Nanobody design against a diguanylate cyclase domain-containing protein

The target is a diguanylate cyclase domain-containing protein from Clostridioides difficile, and the binder is a nanobody; residues are numbered sequentially along each chain.

Target sequence: MDSETGLRNLKIFYNDVNMEISKSIRHNTDFSLMIVKLPYYGNLQTIFGENKTNKIVKYIGSNIIECTRNEDIIYSLQKDMIGILMPNTSLEGSKVVKDRIKKRIKELNLDLNNRGKYVNIDVKIAFLQYKSSFGDSINFKNIVEEELQYDV

Starting nanobody: QVQLQESGGGLVQAGDSLRLSCAASGRTDDIIDMGWFRQAPGKEREFVAGIIPVFDSTHYADFVKGRFTISRDNVKNTVYLQMNSLKPEDTAVYYCAAKLAFEGGGYDRLYDYWGQGTQVTVSS

The predicted pose of the binder on its target:
């Protein structure tokens, strides 16, 4: 468990995804992985320092998690990166979750601006439905992570 | 596992000021949203003011109209509600509420933890 957030950590993530791969094969079920990158982490550290940056990331991460379903499992992959393991979820279902997260971030920015805090929070999101050509959890994570470059 | 304790309520006359306090204990580092609500007899609980600690970002219900100010002392983990120009219609039990990071809730911004309330009575 990550001590800062109480979320499952990267080690648990790899174990859980490997188990989900096995379940998917055994039961012929779909699952998807989503990665959400919190942008400009380094810039936030420069502007606010490490402690406040971690609190900002915690606030944003909590808002993201509220966009997920009860069966989804959330991980802290690294300081600026959240993983979302989505059992029984296709590409279409994953897109719904992405759209919900993007909408929540826009609403958060509007709310903060209305309160006189001009914050431009943004996230990058990538997701893929698992298929066997992606291999194990390490390779699958890397493939999904590479998709982040295409999200604006 | 956050405990919230309100204080500072009482009986005052219209036009008076009061300052409510809400002391938080327990998992205070996980608090991402705090606010004040009020409930008059026979009425539903209503939002008064809120603060997002990491940004010191404040938000007020329309009926406040600049009369109330929410503030925070992060060292003491205490949130205050300064209430000026009090009116008889402000008479209510005032509740402190908090939302913690990464706890389940609805898709909405729901407060998970509540204090016991403090009575504010404003006589005409």
């Amino acid at each position: 468990m990550d001590s800062e957030t109480g979320l499952r950590n990267l080690k648990i993530f790899y174990n859980d995804v490997n188990m989900e791969i096995s379940k998917s094969i055994r039961h012929n079920t779909d699952f998807s992985l989503m990665i959400v990158k919190l942008p400009y982490y380094g810039n936030l550290q420069t502007i606010f320092g490490e402690n406040k940056t971690n609190k900002i990331v915690k606030y944003i991460g909590s808002n993201i998690i509220e966009c997920t379903r009860n069966e989804d499992i959330i991980y802290s992959l690294q300081k600026d990166m959240i993983g979302i393991l989505m059992p029984n979820t296709s590409l279409e279902g994953s897109k719904v979750v992405k759209d919900r997260i993007k909408k929540r971030i826009k609403e958060l920015n509007l709310d903060l601006n209305n309160r006189g805090k001009y914050v431009n929070i943004d996230v990058k999101i990538a997701f893929l439905q698992y298929k066997s050509s992606f291999g194990d959890s390490i390779n699958f994570k890397n493939i999904v992570e590479e998709e982040l470059q295409y999200d604006v | 596992q956050v405990q919230l304790q309100e204080s500072g309520g009482g009986l005052v006359q219209a036009g008076d000021s009061l300052r409510l306090s809400c002391a938080a204990s327990g998992r205070t580092d996980d608090i991402i949203d705090m606010g004040w609500f009020r409930q008059a007899p026979g009425k539903e609980r209503e939002f008064v003011a809120g603060i997002i600690p990491v940004f010191d970002s404040t938000h007020y219900a329309d009926f406040v109209k600049g009369r109330f100010t929410i503030s925070r002392d992060n060292v003491k983990n205490t949130v205050y509600l300064q209430m000026n120009s009090l009116k008889p219609e402000d008479t209510a039990v005032y509740y402190c509420a908090a939302k913690l990071a990464f706890e389940g809730g609805g898709y909405d911004r729901l407060y998970d933890y509540w204090g016991q309330g403090t009575q504010v009575t404003v006589s005409s």

All structures and binding outcomes here are computed, read from how well a structure prediction model rates the interface, and none is measured in the lab.

1. The first design makes two replacements in CDR2 of the starting nanobody: F55->W and H59->Y. Is the pair predicted to weaken or strengthen binding to the target?
Result: It is predicted to weaken binding, so the starting nanobody stays the current lead. In the lead, F55 lies against the target's I56, Y59, L112 and V119, and its backbone hydrogen-bonds to the target's K117, while H59 rests on the target's R115. Neither new side chain is placed reliably by the model. Tryptophan is bulkier than phenylalanine and may suit this nonpolar patch less well, but the two changes come together and cannot be judged apart.

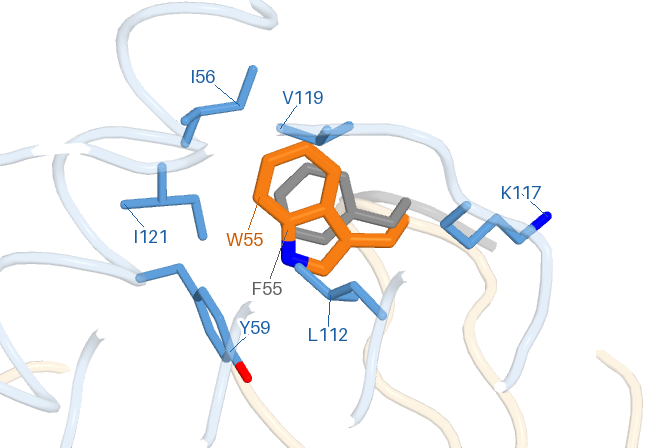
Close-up of F55->W, with the old side chain in gray, the new one in orange and the target's I56, Y59, L112, K117, V119 and I121 in blue. Here and below, any dashes link polar atoms that lie close in one sampled model; a bond that most other predictions lack is treated as absent in the text.

2. The next design replaces one aromatic residue in CDR3, Y107->L. Could you kindly advise me whether this is predicted to weaken or strengthen the nanobody's grip on the target?
Result: Neither; the predicted grip is essentially unchanged, and the lead keeps Y107. The tyrosine sits against the target's C67 and R100, and its backbone hydrogen-bonds to R104. The leucine keeps only the contact with C67. Both side chains offer C67 a nonpolar surface, which may be enough here, and the lost contacts seem to count for little in this pose.

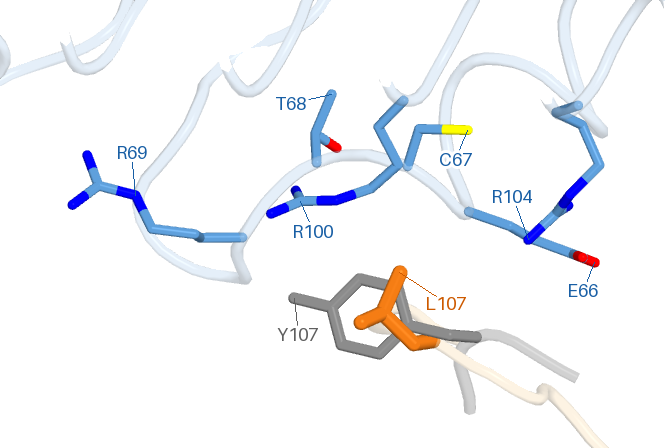
Close-up of Y107->L, with the target's E66, C67, T68, R69, R100 and R104.

3. The next design reverses a charge in CDR3, D108->K. Is it predicted to improve complementarity at the interface with the target?
Result: Yes, binding is predicted to improve, and D108->K is carried forward into a new current lead. The contacts say little about why: both the old aspartate and the new lysine only graze the target's E66. Charge offers a cautious explanation. An acidic side chain near the acidic E66 is mildly unfavorable, and a basic one should be more welcome.

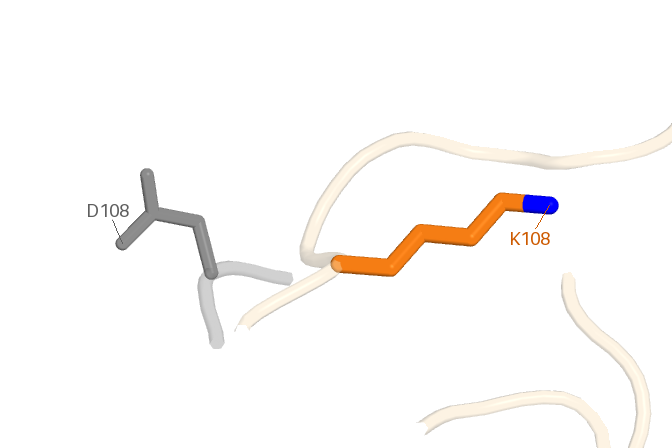
Close-up of D108->K, with the old binder laid onto the new pose and no target residue near enough to be drawn.

4. The next design pairs a replacement in CDR1, D30->Y, with one in CDR3, A101->P. True or false: compared with the current lead, this pair is predicted to change binding to the target very little?
Result: False; binding is predicted to deteriorate by a large margin, and the lead stands. D30 forms a salt bridge with the target's K58, and A101 rests on the same lysine. Y30 still covers K58 and hydrogen-bonds to the backbone of the target's S3, but the salt bridge is gone, and P101 only brushes S62. The binder also settles differently, and F102 loses the target's T5, L7 and K58. Losing the charge pairing with K58 probably hurts, though the share owed to each replacement is unknown.

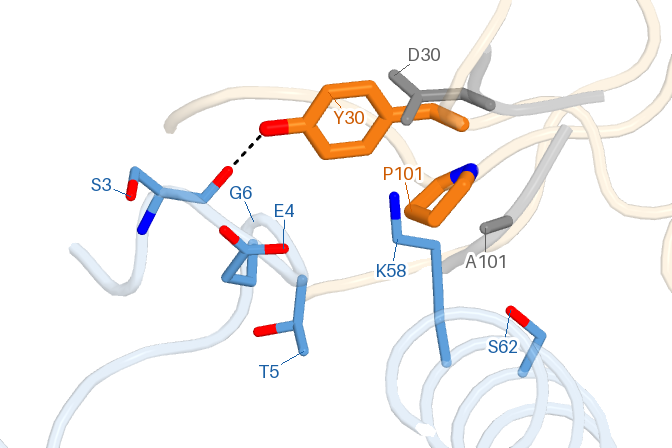
Close-up of D30->Y and A101->P, with the target's S3, E4, T5, G6, K58 and S62.

5. The next design changes the large aromatic residue of CDR3, F102->D. Is it predicted to weaken or strengthen binding to the target?
Result: It is predicted to weaken binding severely, so F102 stays in the lead. The phenylalanine reaches among the target's T5, L7, K58, G61, S62 and I65, and its backbone hydrogen-bonds to S62. The aspartate holds none of this. The binder moves, A101 comes away from K58, and Y107 leaves C67 and R100. A small charged side chain is probably a poor substitute for a large nonpolar one beside L7 and I65.

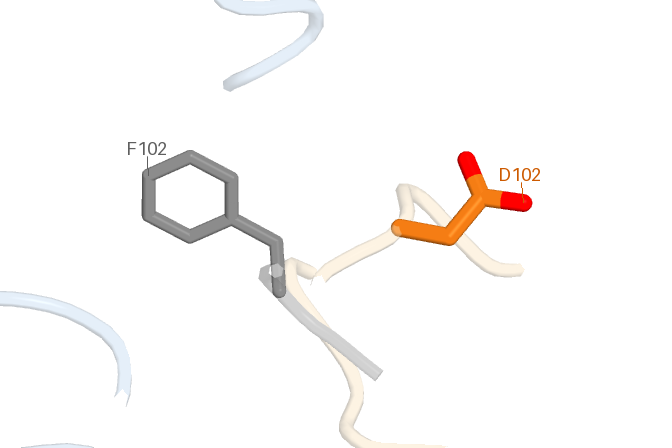
Close-up of F102->D, with the old binder laid onto the new pose and no target residue near enough to be drawn.

6. The next design makes two replacements in CDR3, F102->H and Y107->S. Could you kindly advise me whether they are predicted to weaken or strengthen the nanobody's grip on the target?
Result: They are predicted to weaken it, and the lead is unchanged. H102 keeps the target's T5 and I65 and the backbone hydrogen bond to S62, but gives up L7, K58 and G61. In the current lead, Y107 lies against C67 and R100 and hydrogen-bonds to R100, whereas S107 merely skims E66. Both new side chains are smaller and more polar, which probably costs nonpolar contact, but this design cannot say which replacement matters more.

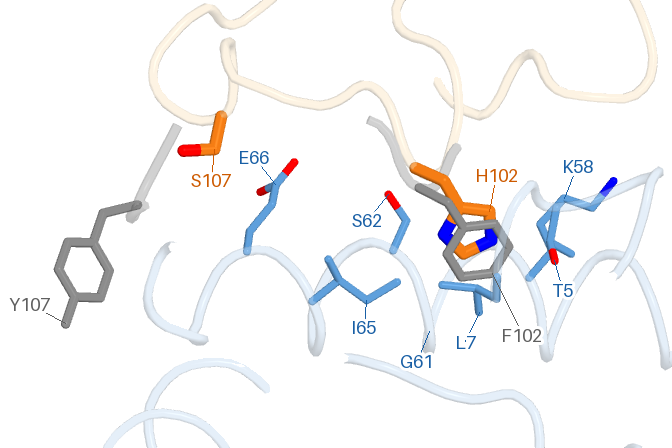
Close-up of F102->H and Y107->S, with the target's T5, L7, K58, G61, S62, I65 and E66.

7. The next design puts a large aromatic side chain where CDR3 has a glycine, G106->F. Is it predicted to improve complementarity at the interface with the target?
Result: No, binding is predicted to worsen, and G106 remains. The glycine pairs backbone to backbone with the target's T68, and its backbone also hydrogen-bonds to N70. F106 lies against Y75 instead, both hydrogen bonds disappear, the binder shifts, and Y107 loses C67 and R100. Glycine's lack of a side chain probably lets the loop come this close, and a bulky ring takes up that room.

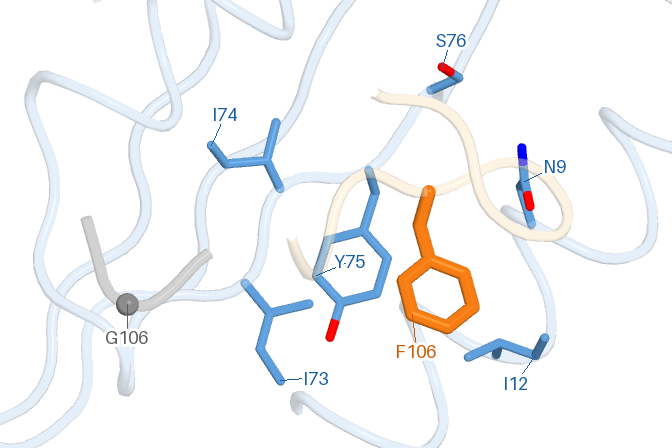
Close-up of G106->F, with the old binder laid onto the new pose and the target's N9, I12, I73, I74, Y75 and S76.

8. The next design introduces two prolines, D30->P in CDR1 and G106->P in CDR3. True or false: compared with the current lead, this pair is predicted to change binding to the target very little?
Result: False; binding is predicted to deteriorate, and neither proline is kept. P30 makes no lasting contact, so the salt bridge from D30 to the target's K58 is lost. P106 does rest against T68, R69 and N70, but the backbone hydrogen bonds of G106 to T68 and N70 are gone, and Y107 leaves C67. Proline has neither a charge to offer K58 nor a backbone N-H, so either change could contribute; the pair does not separate them.

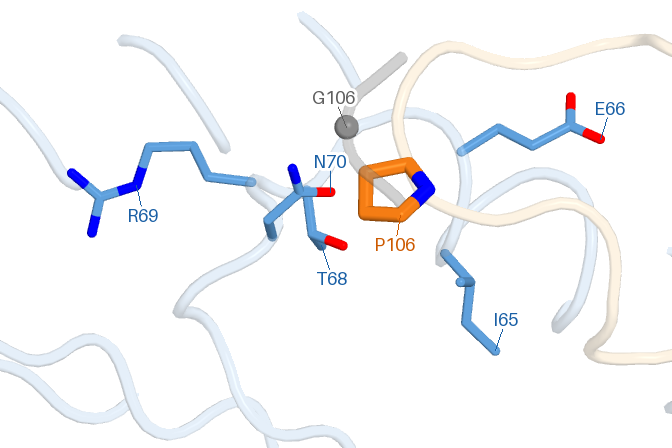
Close-up of G106->P, with the target's I65, E66, T68, R69 and N70.

9. The next design exchanges one nonpolar residue of CDR1 for another, I32->L. Is it predicted to weaken or strengthen binding to the target?
Result: It is predicted to weaken binding, and I32 stays. The local contacts do not show a loss: I32 rests on the target's Y59, and L32 touches both Y59 and K58. The differences lie further off. The binder shifts, V54 loses Y59, and F102 loses T5 and L7, while the backbone of D56 gains a hydrogen bond to K117. Leucine is as greasy as isoleucine but shaped differently, so fit rather than polarity may be the issue.

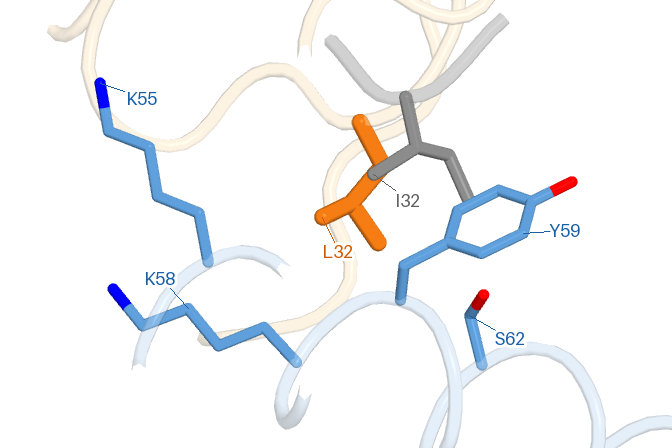
Close-up of I32->L, with the target's K55, K58, Y59 and S62.

10. The next design places a polar side chain in CDR2, I52->Q. Could you kindly advise me whether it is predicted to weaken or strengthen the nanobody's grip on the target?
Result: It is predicted to weaken it greatly, so I52 is retained. Both the isoleucine and the glutamine lie against the target's Y59, so the contact survives while its character changes. A polar amide is probably less at home against an aromatic ring than a nonpolar side chain, though one altered contact hardly accounts for so large a drop.

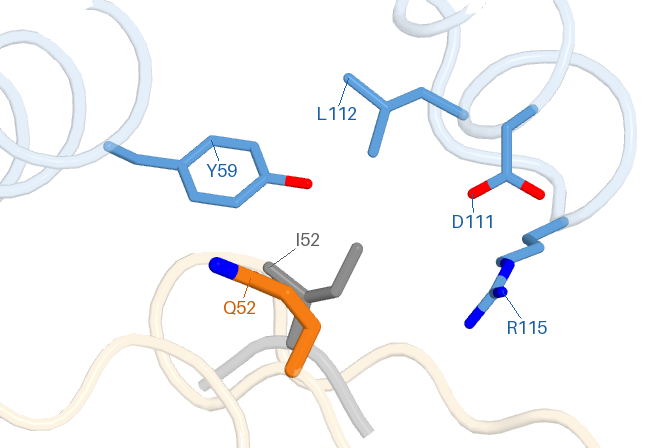
Close-up of I52->Q, with the target's Y59, D111, L112 and R115.

11. The next design fills another glycine position in CDR3, G104->F. Is it predicted to improve complementarity at the interface with the target?
Result: Yes, binding is predicted to improve, and G104->F joins D108->K in the new current lead. The gain does not come from direct contact: G104 only grazes the target's I65, and F104 holds nothing on the target. Instead the binder resettles. I32 now reaches K58 and S62, and E103 hydrogen-bonds to S76, while H59 gives up R115 and F102 gives up T5 and L7. The large aromatic side chain may favor this new arrangement of the loop, but the contacts do not prove it.

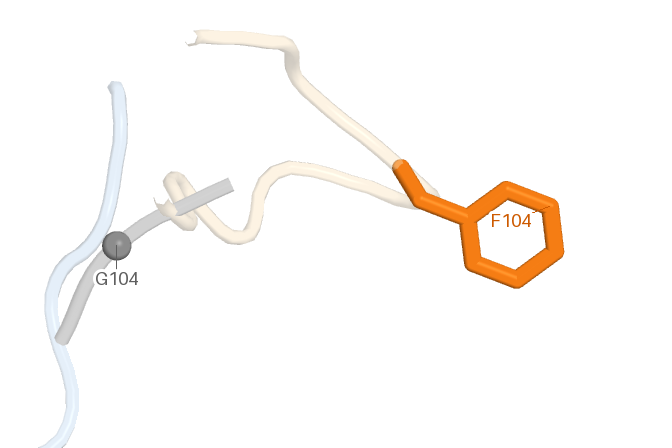
Close-up of G104->F, with the old binder laid onto the new pose and no target residue near enough to be drawn.

12. The next design turns a nonpolar CDR3 residue into an acidic one, L110->E. True or false: compared with the current lead, it is predicted to change binding to the target very little?
Result: False; binding is predicted to deteriorate sharply, and L110 stays. The leucine nestles against the target's S62, I65 and E66. The glutamate only skims E66, and V54 loses Y59 as well. The likely reason is that a nonpolar contact is exchanged for a negative charge beside another negative charge.

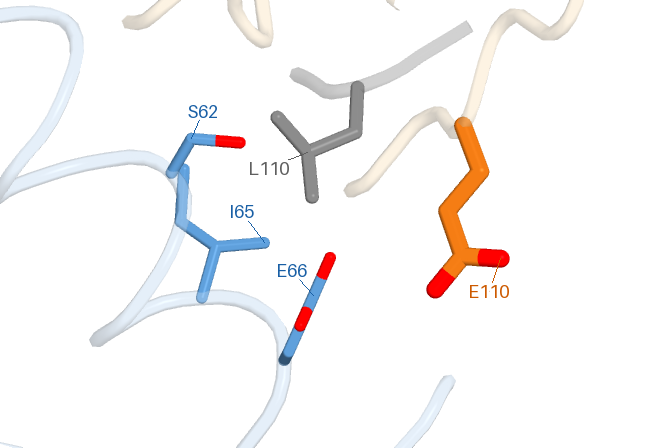
Close-up of L110->E, with the target's S62, I65 and E66.

13. The next design puts a long basic side chain in CDR2, S57->R. Is it predicted to weaken or strengthen binding to the target?
Result: Neither; predicted binding holds steady, and the lead keeps S57. In the current lead, the serine only grazes the target's R115 and K117, and R57 makes no lasting contact at all. With so little to lose, the replacement has little effect. The arginine probably avoids the two target residues that share its positive charge.

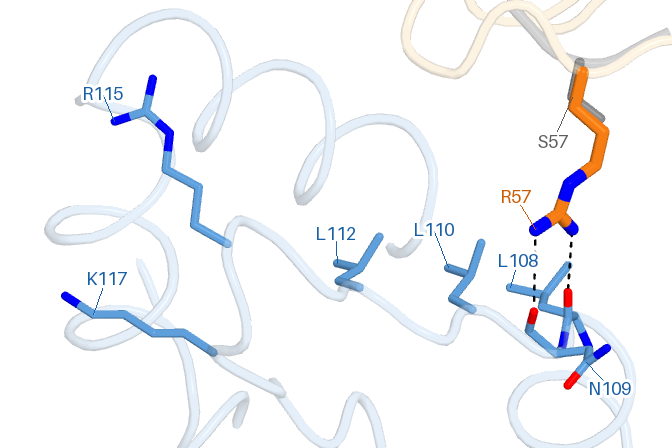
Close-up of S57->R, with the target's L108, N109, L110, L112, R115 and K117.

14. The next design removes a charge near the end of CDR3, D112->S. Could you kindly advise me whether it is predicted to weaken or strengthen the nanobody's grip on the target?
Result: It is predicted to weaken it greatly, so D112 is kept. Neither residue touches the target, so direct contact cannot explain the result. The binder does move, however: I32 loses K58 and S62, and E103 loses its hydrogen bond to S76, while H59 regains R115 and F102 regains T5 and L7. This undoes the contact changes that arrived with F104. The charge of D112 may help hold the loop in place from within the nanobody.

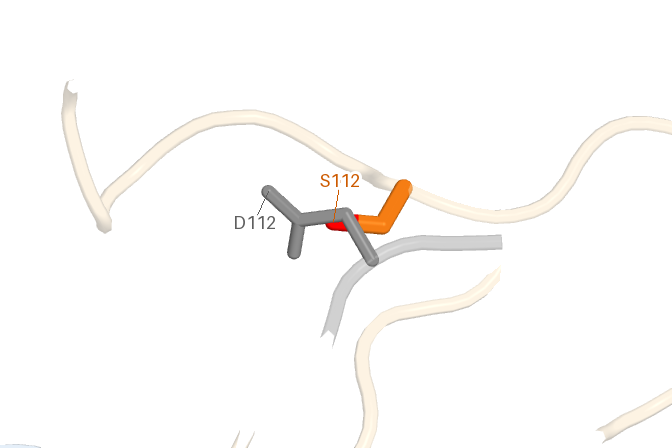
Close-up of D112->S, with no target residue near enough to be drawn.

15. The next design returns position 108 in CDR3 to its original residue, K108->D, now with F104 present. Is it predicted to improve complementarity at the interface with the target?
Result: No, predicted binding is unchanged, and the lead keeps K108. In this pose, K108 pairs backbone to backbone with the target's I74 and lies against I74, Y75, S76 and I82. D108 keeps the pairing and the contacts with I74 and S76, and its side chain hydrogen-bonds to both the side chain and the backbone of S76. In exchange, Y75 and I82 are released, and E103 and G106 lose their hydrogen bonds to S76. Position 108 no longer sits by E66, so the earlier charge argument probably loses its force.

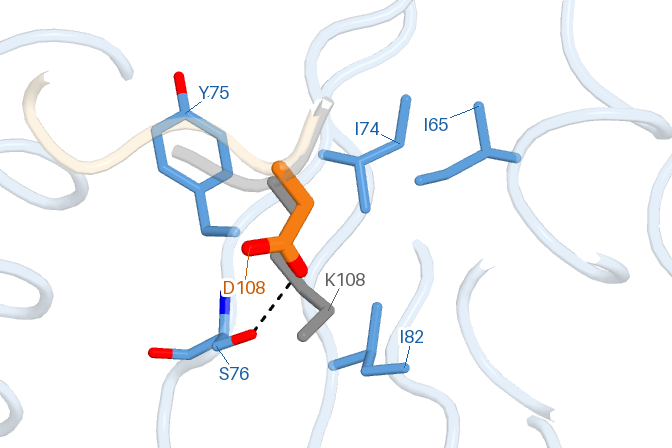
Close-up of K108->D, with the target's I65, I74, Y75, S76 and I82.

16. The next design gives the CDR3 glycine an acidic side chain, G106->D. True or false: compared with the current lead, it is predicted to change binding to the target very little?
Result: False; binding is predicted to deteriorate severely, and G106 stays. In this pose, the glycine pairs backbone to backbone with the target's S76. D106 loses that pairing and sits against I12, K108 loses its backbone pairing with I74, and I32 leaves Y59. New contacts from F55 to V119 and from K108 to I65 do not make up for this in the prediction. A charged side chain is probably a poor match for the nonpolar I12.

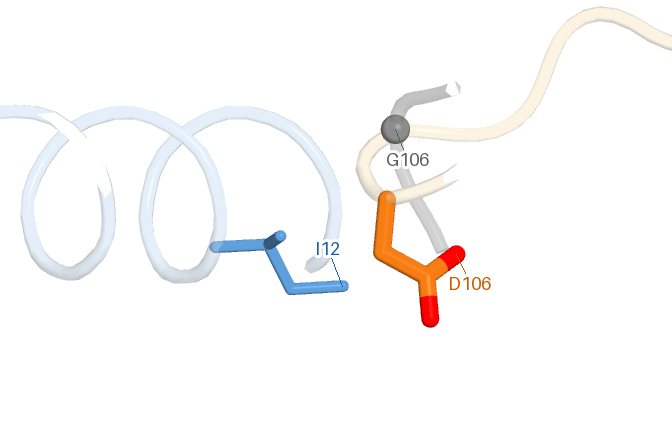
Close-up of G106->D, with the old binder laid onto the new pose and the target's I12.

17. The next design makes two gentle replacements, I32->V in CDR1 and F102->Y in CDR3. Is the pair predicted to weaken or strengthen binding to the target?
Result: It is predicted to strengthen binding, and both replacements enter the lead. The contacts do not explain the gain. V32 keeps the target's K58 and Y59 but gives up S62, and position 102 has no lasting contact with the target before or after. Valine is smaller than isoleucine yet still nonpolar, so it remains suited to Y59. Which of the two replacements helps, or whether both do, stays open.

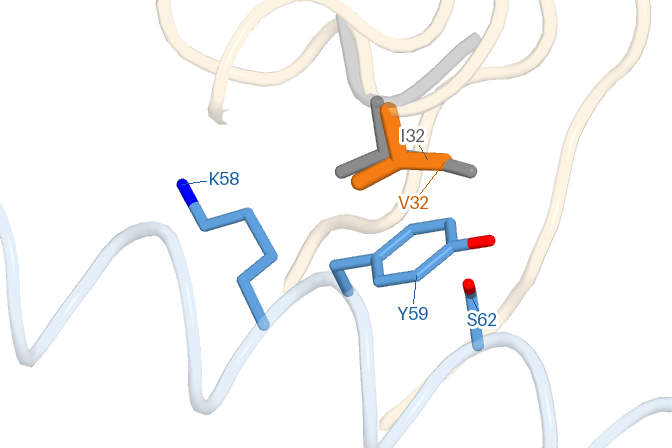
Close-up of I32->V, with the target's K58, Y59 and S62.

The overall best is this last lead, which carries I32->V, F102->Y, G104->F and D108->K. Its binding is predicted to be far stronger than that of the starting nanobody, though whether it really binds is unknown.

Final nanobody: QVQLQESGGGLVQAGDSLRLSCAASGRTDDIVDMGWFRQAPGKEREFVAGIIPVFDSTHYADFVKGRFTISRDNVKNTVYLQMNSLKPEDTAVYYCAAKLAYEFGGYKRLYDYWGQGTQVTVSS

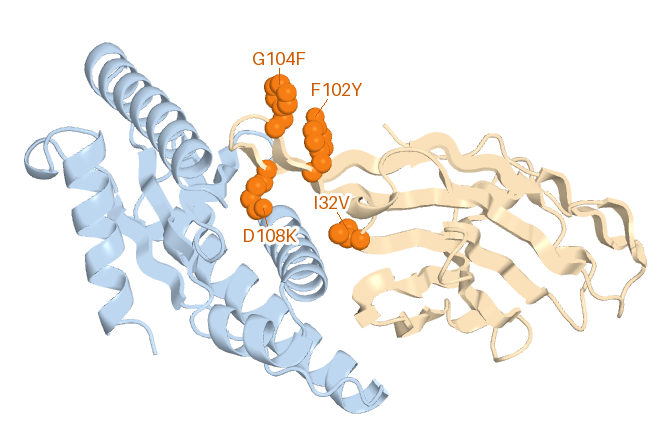
The whole final complex, with the target in pale blue, the nanobody in pale orange and the side chains that differ from the start shown as orange spheres.

What this target wants from a binder

The predictions favor a nonpolar surface over the target's Y59, supplied by positions 32, 52, 54 and 55. Position 32 seems to want a side chain branched like isoleucine or valine: leucine does worse, and valine is accepted, though alongside another change. Position 52 should stay nonpolar. Keeping F55 looks sensible, but tryptophan was tried there only together with a change at 59.

Near the target's K58, an acidic residue at position 30 is favored for its salt bridge, with the caveat that both designs lacking it also change something else. Position 110 needs a nonpolar side chain against S62, I65 and E66, and an acid there should be avoided.

At position 106, the predictions favor glycine, whose backbone pairs with the target. Phenylalanine and aspartate each do worse alone, and proline does worse in a pair. Position 108 depends on its setting: lysine is preferred near E66, but lysine and aspartate are about equal once the loop lies along I74 and S76.

Some positions matter without touching the target. F104 and D112 both appear to support the favored loop arrangement. Position 102 suffers badly from aspartate when it is buried against the target, yet has no lasting contact in the final pose. Position 57 tolerates arginine, and position 107 tolerates leucine in the original pose. In the final one, Y107 meets the target's I12, I73 and Y75 and hydrogen-bonds to D16, so that tolerance may not carry over.